# Designing a minibinder against a Streptomyces oxidase-family protein

The target is a pyridoxamine 5'-phosphate oxidase family protein from Streptomyces, and the sequence shown may be one domain of it. Proteins of this family commonly have a barrel-like fold that binds a flavin cofactor. The binder is a 67-residue minibinder. Both the structures and the outcomes here are computed by models that judge predicted interfaces; nothing has been measured.

Target sequence: MALTREERETFLKEPHIAAFAVDAGAGRAPLTVPIWYQYEPDGTVWILIQADSRKNQLLSAAGRFSLMVDRLEPTIRYVSVEGPVLDTTPATREQLHEISARYLPADKVDGYVDFSWKEHGSQVIVRMRPERWLSSDLGTV

Starting design: DEAARRMRQLIRILRRLDDEASRRAYRRLQRVLKAYERDPGSPANQKAARDALYDAYVAINDYDNKF

Co-folded model of the target and the binder:
């Protein structure tokens, strides 16, 4: 059964691991990988990625991407969104901290942020506004 | 229990990833989840769960960083 607008937005606000997908060009299926994301109160999503990554190259060419999140408990549910890239901006340390704190245990966040900031090179925030939604609750297994 | 649900979710994701960090995180989560479910109030089990969750989230993010 499809989710209501409130249900799908609430689900997306939870820190699920998303499946990220972006068009990879002619002759290839979309690049699909797991990713951390943030969903903002203004309805935008963003991801934090390395500036020289394959993902960022494909995003620059495609101009849009999708995210799907799911769970298996208490019921099987998924929400998928897609839309255009609004902007790509250099990541700040504060943004790295924010997304790390969303997923990591609280006592591990500062150490990870220090490590990532030093070791992952230039990182960017890619923002998208969801234009299309797919969602369903499939009940229990 | 939210922590147990998160551990089960991450186990399913990690089993599909083919790098060594993901395989290590997968094995650790399986062991830790079993102990955690037997005694979730144990401070030792709670710490082991946080350590295993950290490894899992980082391994997934690092897998993504290859692309």
């Amino acid at each position: 059964m499809a989710l209501t607008r409130e249900e799908r937005e609430t689900f997306l606000k939870e820190p699920h691991i998303a499946a990220f997908a972006v068009d990879a060009g002619a002759g290839r299926a979309p690049l699909t990988v797991p990713i951390w994301y943030q969903y903002e109160p203004d309805g935008t999503v963003w991801i934090l990625i390395q500036a020289d990554s394959r993902k960022n190259q494909l995003l620059s060419a495609a101009g849009r991407f999708s995210l799907m999140v799911d769970r298996l408990e208490p019921t099987i549910r998924y929400v998928s969104v897609e839309g255009p890239v609004l902007d790509t901006t250099p990541a700040t340390r504060e943004q790295l901290h924010e997304i790390s704190a969303r997923y990591l245990p609280a006592d591990k966040v500062d150490g990870y942020v220090d490590f990532s900031w030093k070791e992952h090179g230039s990182q960017v925030i890619v923002r998208m506004r969801p234009e299309r939604w797919l969602s369903s609750d499939l009940g229990t297994v | 229990d939210e922590a147990a649900r998160r551990m089960r979710q991450l186990i399913r994701i990690l089993r599909r990833l083919d790098d060594e960090a993901s395989r290590r995180a997968y094995r650790r989560l399986q062991r830790v989840l079993k102990a955690y479910e037997r005694d979730p109030g144990s401070p030792a089990n709670q710490k082991a769960a946080r350590d295993a969750l950290y490894d899992a989230y980082v391994a997934i993010n690092d897998y993504d960083n290859k692309f």

## The site and the starting interface

The site mixes greasy and charged surface. Ile17, Leu31, Val33, Pro34, Trp36, Leu104 and Pro105 offer hydrophobic contact, with Tyr103 and Tyr112 adding aromatic rings. Around them lie acidic residues (Asp70, Glu73, Asp107) and basic ones (Arg54, Lys55, Lys108).

The binder meets this surface mainly with its first and third helices. On helix 1, Arg8 forms a salt bridge with the target's Glu73, the side chain of Gln9 hydrogen-bonds to the backbone of Asp70, and Ile13 rests against Ile17. On helix 3, Arg50 and Asp51 pair with the target's Asp107 and Lys108, while Tyr57 lies among Ile17, Trp36, Tyr103 and Leu104. Near the end of the chain, Asp64 pairs with Lys55 and Phe67 sits against Leu31 and Val33.

Each candidate below is built on the working design, which at first is the starting design, and is compared with it.

## Y54F

This mutation is on helix 3, where the binder's Tyr54 lies against the target's Leu104, Lys108 and Tyr112. Phenylalanine keeps the ring and drops the hydroxyl.

The candidate scores above the working design and replaces it. Phe54 keeps all three neighbors and also reaches Pro105. The tyrosine hydroxyl has no listed hydrogen bond here, so a less polar ring may simply suit this largely hydrophobic pocket better.

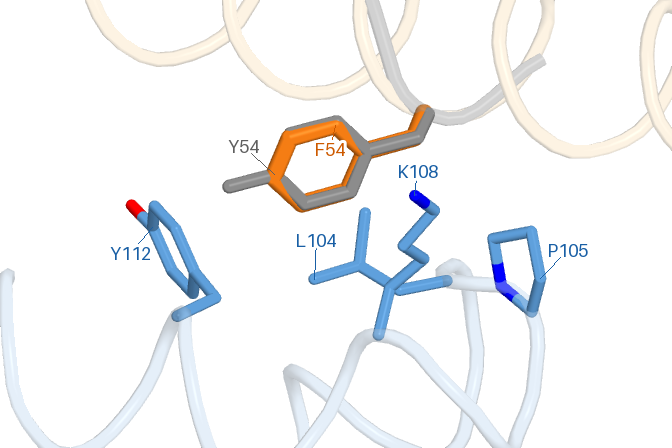
Close-up of Y54F, with the old side chain in gray, the new one in orange, and the target's Leu104, Pro105, Lys108 and Tyr112 in blue. Throughout, dashed lines are the polar contacts of just the one model drawn; a bond that most other predictions lack is treated as absent in the text.

## R6F

Arg6 is on helix 1 and makes only slight contact with the target's Pro15 and Tyr103. The mutation trades a long, positively charged side chain for an aromatic one.

Predicted binding is greatly reduced, and the working design stays as it is. The model finds no reliable placement for the variant, so there are no new contacts to read. The old contacts are too slight to explain so large a drop.

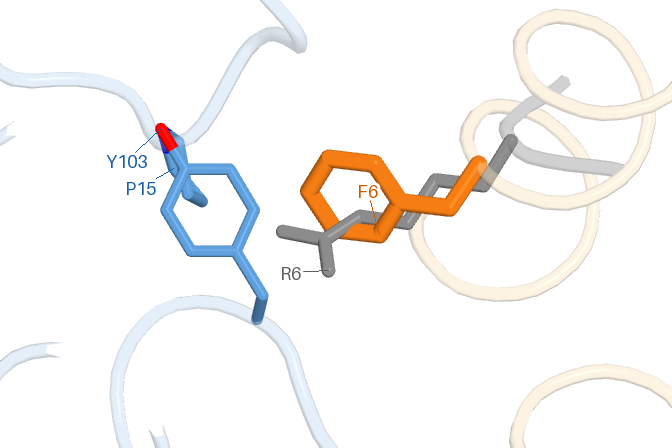
Close-up of R6F beside the target's Pro15 and Tyr103.

## I60V and D62K

Two helix 3 mutations arrive together. Ile60 sits against the target's Ile17 and Pro34, and valine is slightly smaller. Asp62 lies at the margin, lightly touching Tyr112 and His120, and lysine reverses its charge.

The pair scores far below the working design, which is kept. No dependable pose emerges for either new residue. The charge reversal is the more drastic change chemically, but the two mutations are not tested apart, so neither can be blamed.

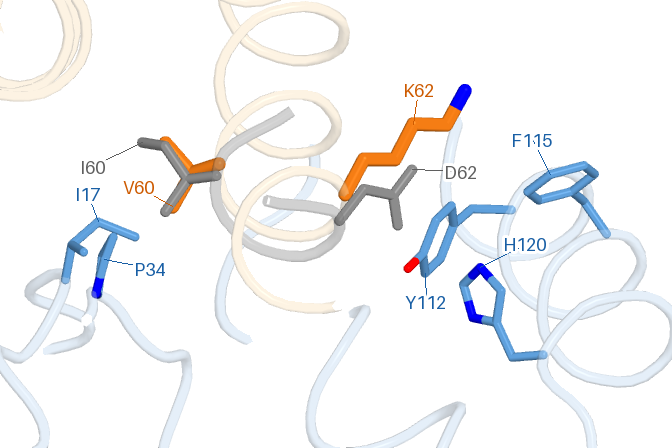
Close-up of I60V and D62K, with the target's Ile17, Pro34, Tyr112, Phe115 and His120.

## L10A

Leu10, on helix 1, only grazes the target's Ile17. Alanine removes most of its hydrophobic side chain.

This candidate is predicted to bind much more weakly, and the working design is unchanged. The model does not settle on a pose. So slight a contact with the target does not account for the result; the lost bulk may matter within the binder itself, though the contacts cannot show that.

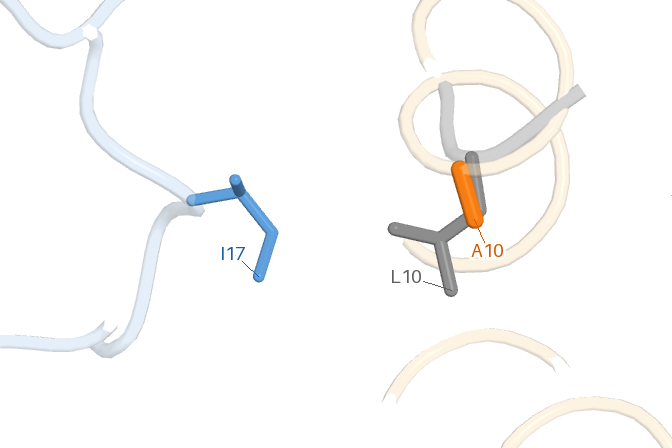
Close-up of L10A near the target's Ile17.

## Y57H and N61T

Both positions are on helix 3. Tyr57 is surrounded by the target's Ile17, Trp36, Tyr103 and Leu104, and its backbone hydrogen-bonds to Trp36. Asn61 sits against Trp36 and hydrogen-bonds to Tyr112. The mutations bring in a smaller, more polar ring at 57 and a shorter polar side chain at 61.

Predicted binding falls far below that of the working design, which carries on. The new residues have no trustworthy placement. Histidine may fill this hydrophobic patch less well than tyrosine, but the change at 61 could contribute just as much.

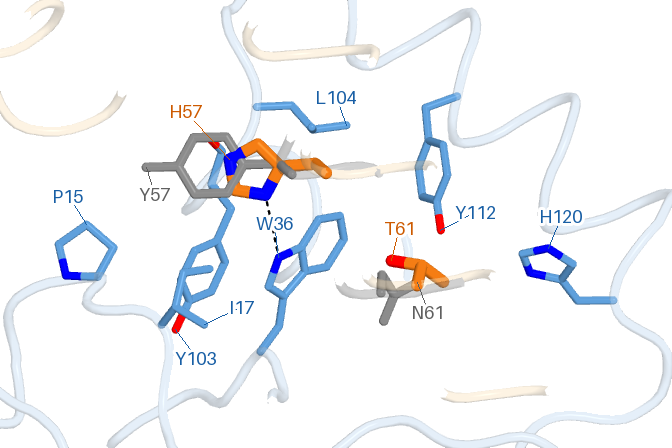
Close-up of Y57H and N61T, with the target's Pro15, Ile17, Trp36, Tyr103, Leu104, Tyr112 and His120.

## I13M

Ile13, on helix 1, rests against the target's Ile17 and Pro34 in the working design. Methionine is also hydrophobic, but longer and unbranched.

The candidate scores below the working design, though it does not collapse, and it is set aside. Met13 still touches Ile17 but no longer Pro34. Since both residues are hydrophobic, the difference probably lies in side-chain shape.

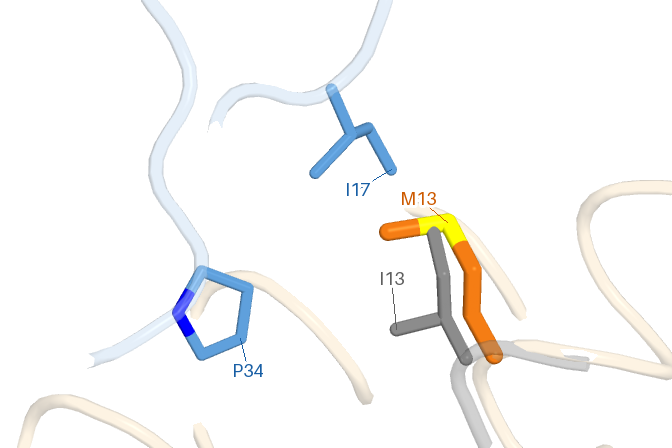
Close-up of I13M against the target's Ile17 and Pro34.

## F54T

This mutation returns to position 54, where Phe54 now touches the target's Leu104, Pro105, Lys108 and Tyr112. Threonine is much smaller, and it carries a hydroxyl.

Predicted binding is reduced, and Phe54 stays. Thr54 keeps contact with Lys108 alone. The likely reason is the loss of the broad aromatic surface that covered the other three residues.

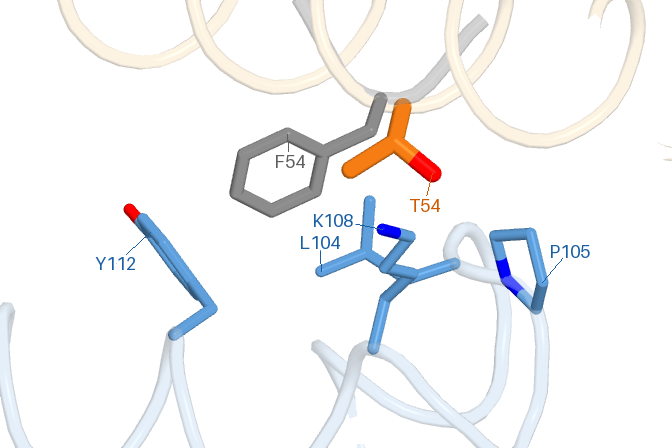
Close-up of F54T among the target's Leu104, Pro105, Lys108 and Tyr112.

## R12L and V58F

One mutation falls on each main helix. Arg12, on helix 1, lies along the target's Leu72, and leucine would swap its charge for a purely hydrophobic side chain. Val58, on helix 3, sits against Tyr112, and phenylalanine is considerably larger.

Together they score far below the working design, which remains in place. The variant has no pose worth interpreting. Phenylalanine may be too bulky at 58, but the loss of the arginine is an equally open explanation.

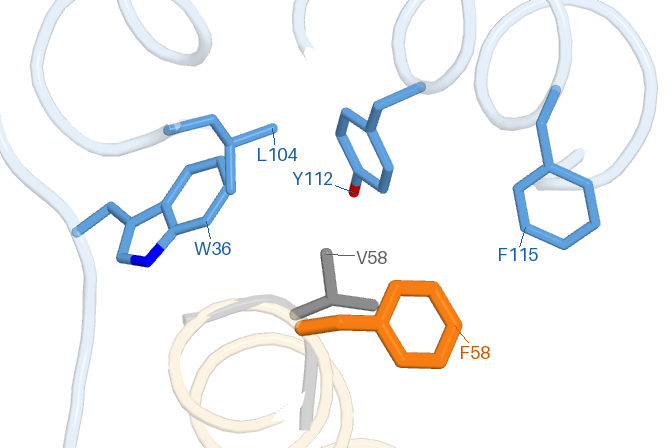
Close-up of V58F, with the target's Trp36, Leu104, Tyr112 and Phe115.

## Y57D

Here position 57 changes alone. Tyr57 still has the target's Ile17, Trp36, Tyr103 and Leu104 around it, along with its backbone hydrogen bond to Trp36. Aspartate is small and negatively charged.

The candidate is predicted to bind far more weakly, so Tyr57 is retained. Again the model offers no firm pose. A charged side chain is a poor replacement for an aromatic ring among mostly hydrophobic neighbors, which is the probable cause.

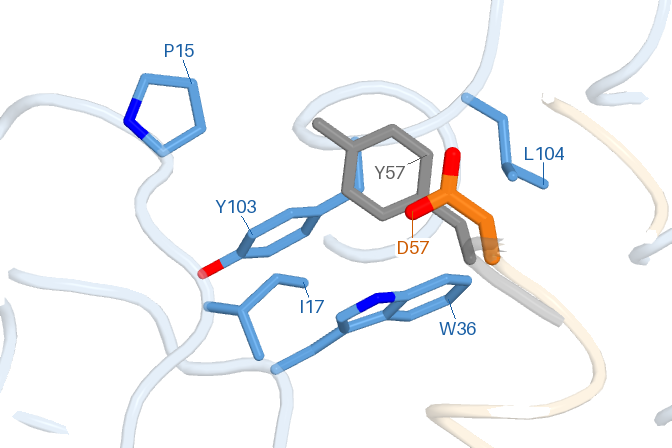
Close-up of Y57D, with the target's Pro15, Ile17, Trp36, Tyr103 and Leu104.

## D51E and D64F

Both mutations alter acidic residues on helix 3. Asp51 forms a salt bridge with the target's Lys108, and glutamate keeps the charge on a longer side chain. Asp64 touches Val33 and Lys55, forms a salt bridge with Lys55, and hydrogen-bonds to it through its backbone. Phenylalanine removes that charge and adds bulk.

Predicted binding is much reduced, and the working design keeps both aspartates. Neither new residue is placed with confidence. Losing the charge opposite Lys55 may hurt, but the longer acid at 51 is not ruled out.

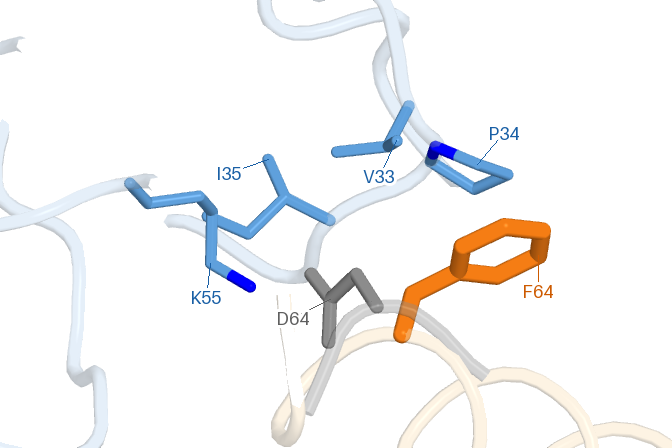
Close-up of D64F, with the target's Val33, Pro34, Ile35 and Lys55.

## L10R

Position 10 comes up again, with Leu10 still only lightly touching the target's Ile17. Arginine is longer and positively charged.

The result is far below the working design, which does not change. As with alanine here, no solid pose is available. Both replacements give up leucine's hydrophobic bulk, which may be what matters, although the slight target contact does not demonstrate it.

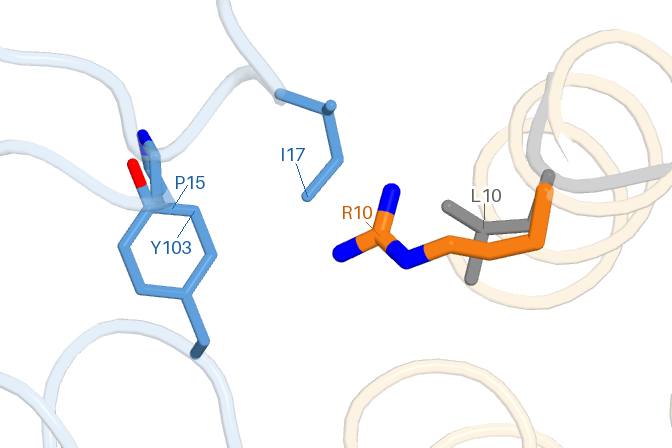
Close-up of L10R, with the variant laid onto the earlier design's pose near the target's Pro15, Ile17 and Tyr103.

## R8H

Arg8, on helix 1, forms a salt bridge with the target's Glu73. Histidine is shorter and, near neutral pH, mostly uncharged.

The candidate scores far below the working design, and Arg8 is kept. His8 holds no lasting contact with the target. Losing a dependable positive charge opposite Glu73 is the likely reason.

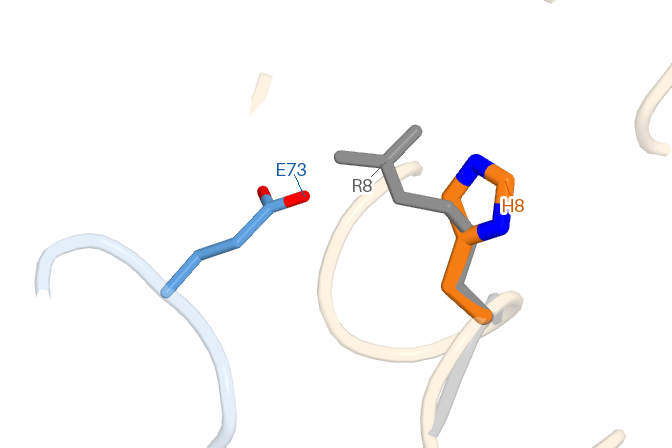
Close-up of R8H facing the target's Glu73.

## Q9R

Gln9 is next along helix 1, and its side chain hydrogen-bonds to the backbone of the target's Asp70. Arginine can also form hydrogen bonds, but it is larger and positively charged.

Predicted binding drops steeply, and Gln9 stays in the working design. The variant's pose is too uncertain to show what replaces the lost bond. The extra size or charge may be hard to accommodate here.

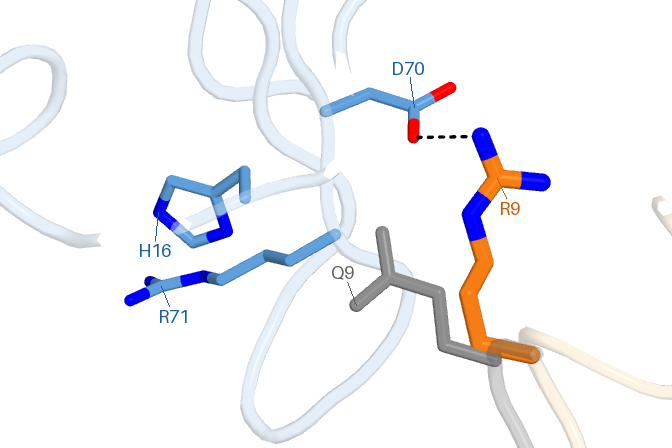
Close-up of Q9R, with the target's His16, Asp70 and Arg71.

## R8H and N65E

This candidate combines the histidine at position 8 with a second mutation near the end of helix 3. Arg8 has its salt bridge with the target's Glu73, and Asn65 sits against Gln50. Glutamate is longer and negatively charged.

The pair scores far below the working design and is not adopted. His8 again finds no stable partner, while Glu65 moves from Gln50 to Leu31. Arg5 loses Glu73, Gln9 loses its bond to the backbone of Asp70, and Asp64 no longer packs against Lys55; the one gain is a hydrogen bond from Tyr63's backbone to Lys55. R8H alone already gives a large drop, so the effect of N65E remains unknown.

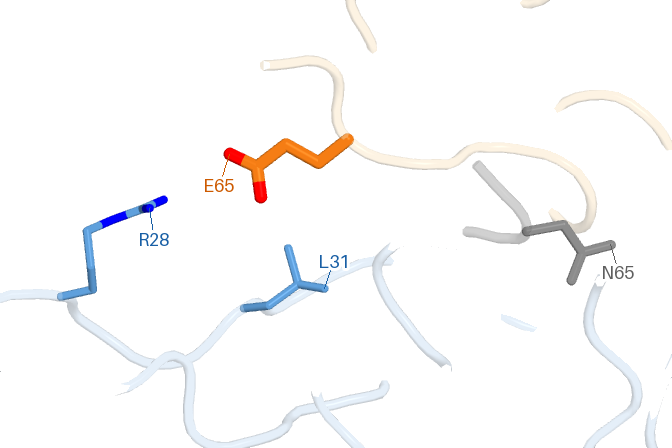
Close-up of N65E, with the old binder laid onto the new pose beside the target's Arg28 and Leu31.

## F54V and I60M

Two hydrophobic residues on helix 3 change to other hydrophobic residues. Phe54 covers the target's Leu104, Pro105, Lys108 and Tyr112, and valine is smaller. Ile60 sits against Ile17 and Pro34, and methionine is longer and more flexible.

The pair is predicted to bind far more weakly, leaving the working design as it was. No clear pose is found. Valine lacks the aromatic surface of phenylalanine, which may contribute, but the change at 60 is not separated from it.

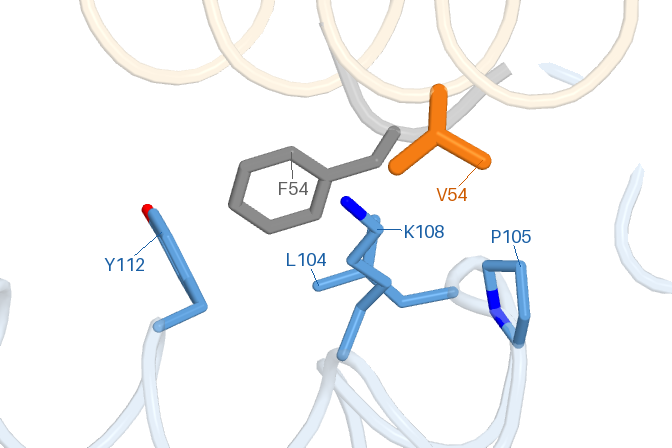
Close-up of F54V, with the target's Leu104, Pro105, Lys108 and Tyr112.

## L53I and D64S

Both positions are on helix 3. Leu53 has no steady contact with the target, and isoleucine is a similar hydrophobic residue with a different branch. Asp64 touches the target's Val33 and Lys55, with a salt bridge and a backbone hydrogen bond to Lys55. Serine is smaller and uncharged.

The candidate scores far above the working design and takes its place. Ile53 now reaches Pro105. Ser64 gives up the salt bridge but keeps its backbone hydrogen bond, forms another hydrogen bond with Lys55, and bonds through its side chain to the backbone of Pro34. Tyr63 also comes to rest against Pro34. A small polar residue may suit position 64 well, but the gain belongs to the pair, since neither mutation is tested alone.

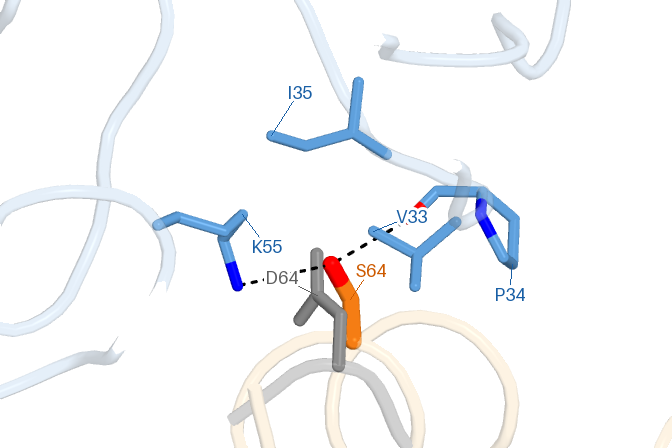
Close-up of D64S, with the target's Val33, Pro34, Ile35 and Lys55.

## R50H and S64A

Arg50, on helix 3, lies against the target's Pro105 and forms a salt bridge with Asp107. Ser64 has the hydrogen bonds to Pro34 and Lys55 just described. Histidine is shorter and less reliably charged, and alanine has no polar side-chain group.

Predicted binding is reduced, and the working design stands. His50 still touches Pro105 and hydrogen-bonds to Asp107, but the salt bridge is gone. Ala64 retains only the backbone bond to Lys55, and Tyr57 loses its contact with Trp36. Weaker polar pairing at either position could explain the result, and the two cannot be told apart.

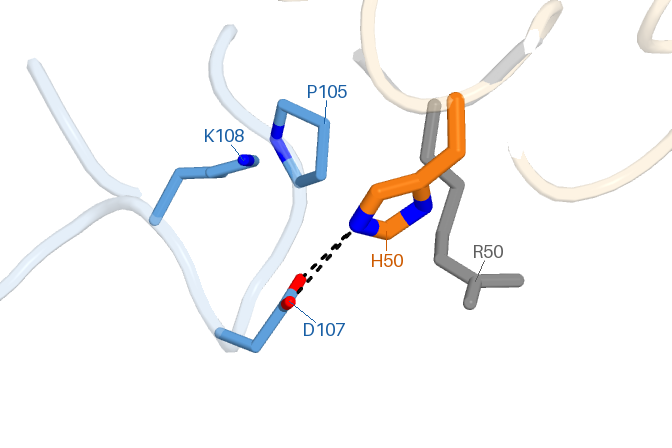
Close-up of R50H, with the target's Pro105, Asp107 and Lys108.

## Q30E

Gln30 is on helix 2, away from the target, with no steady contact. Glutamate is similar in size but adds a negative charge.

Predicted binding is essentially unchanged, and the mutation is not carried forward. Glu30 has no steady contact either, which fits the lack of effect.

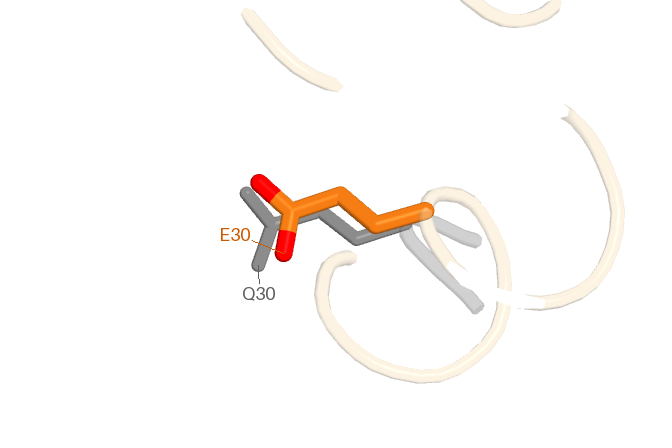
Close-up of Q30E, where no target residue is close enough to be drawn.

## The final design

The best design overall is the working design that carries Y54F, L53I and D64S. It scores far above the starting design, and its predicted interface is confident.

Final design: DEAARRMRQLIRILRRLDDEASRRAYRRLQRVLKAYERDPGSPANQKAARDAIFDAYVAINDYSNKF

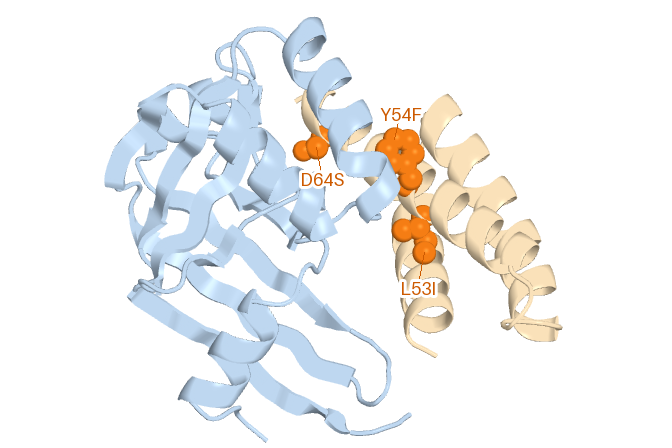
The whole final complex, with the target in pale blue, the binder in pale orange, and the side chains that differ from the start as orange spheres.

## What this target wants from a binder

The predictions favor an aromatic, mostly nonpolar residue at position 54, facing Leu104, Pro105, Lys108 and Tyr112. Phenylalanine scores above tyrosine there, and threonine scores below phenylalanine. Position 57 favors tyrosine among Ile17, Trp36, Tyr103 and Leu104; aspartate alone is strongly disfavored, and histidine also does badly, though alongside another mutation. At position 13, isoleucine is preferred to methionine.

Polar positions need specific partners. Arginine at 8 is strongly favored opposite Glu73, and glutamine at 9 is strongly favored over arginine beside Asp70. Arginine at 50 makes a sensible partner for Asp107, but its replacement is tested only together with a change at 64. At 64, serine belongs to the best design, while phenylalanine and alanine appear in weaker candidates; each comes with a second mutation, so the preference for a small polar residue is suggestive only.

Contact with the target is not the whole story. Leucine at 10 and arginine at 6 touch it only slightly, yet replacing either is predicted to be very costly, so both are best left alone. Position 30 tolerates glutamate without gain. The changes tried at 12, 51, 58, 60, 61, 62 and 65 all sit in weaker pairs, and their separate effects remain open. Above all, the predictions advise against placing charge in the hydrophobic patch around position 57 or giving up the positive charge that faces Glu73.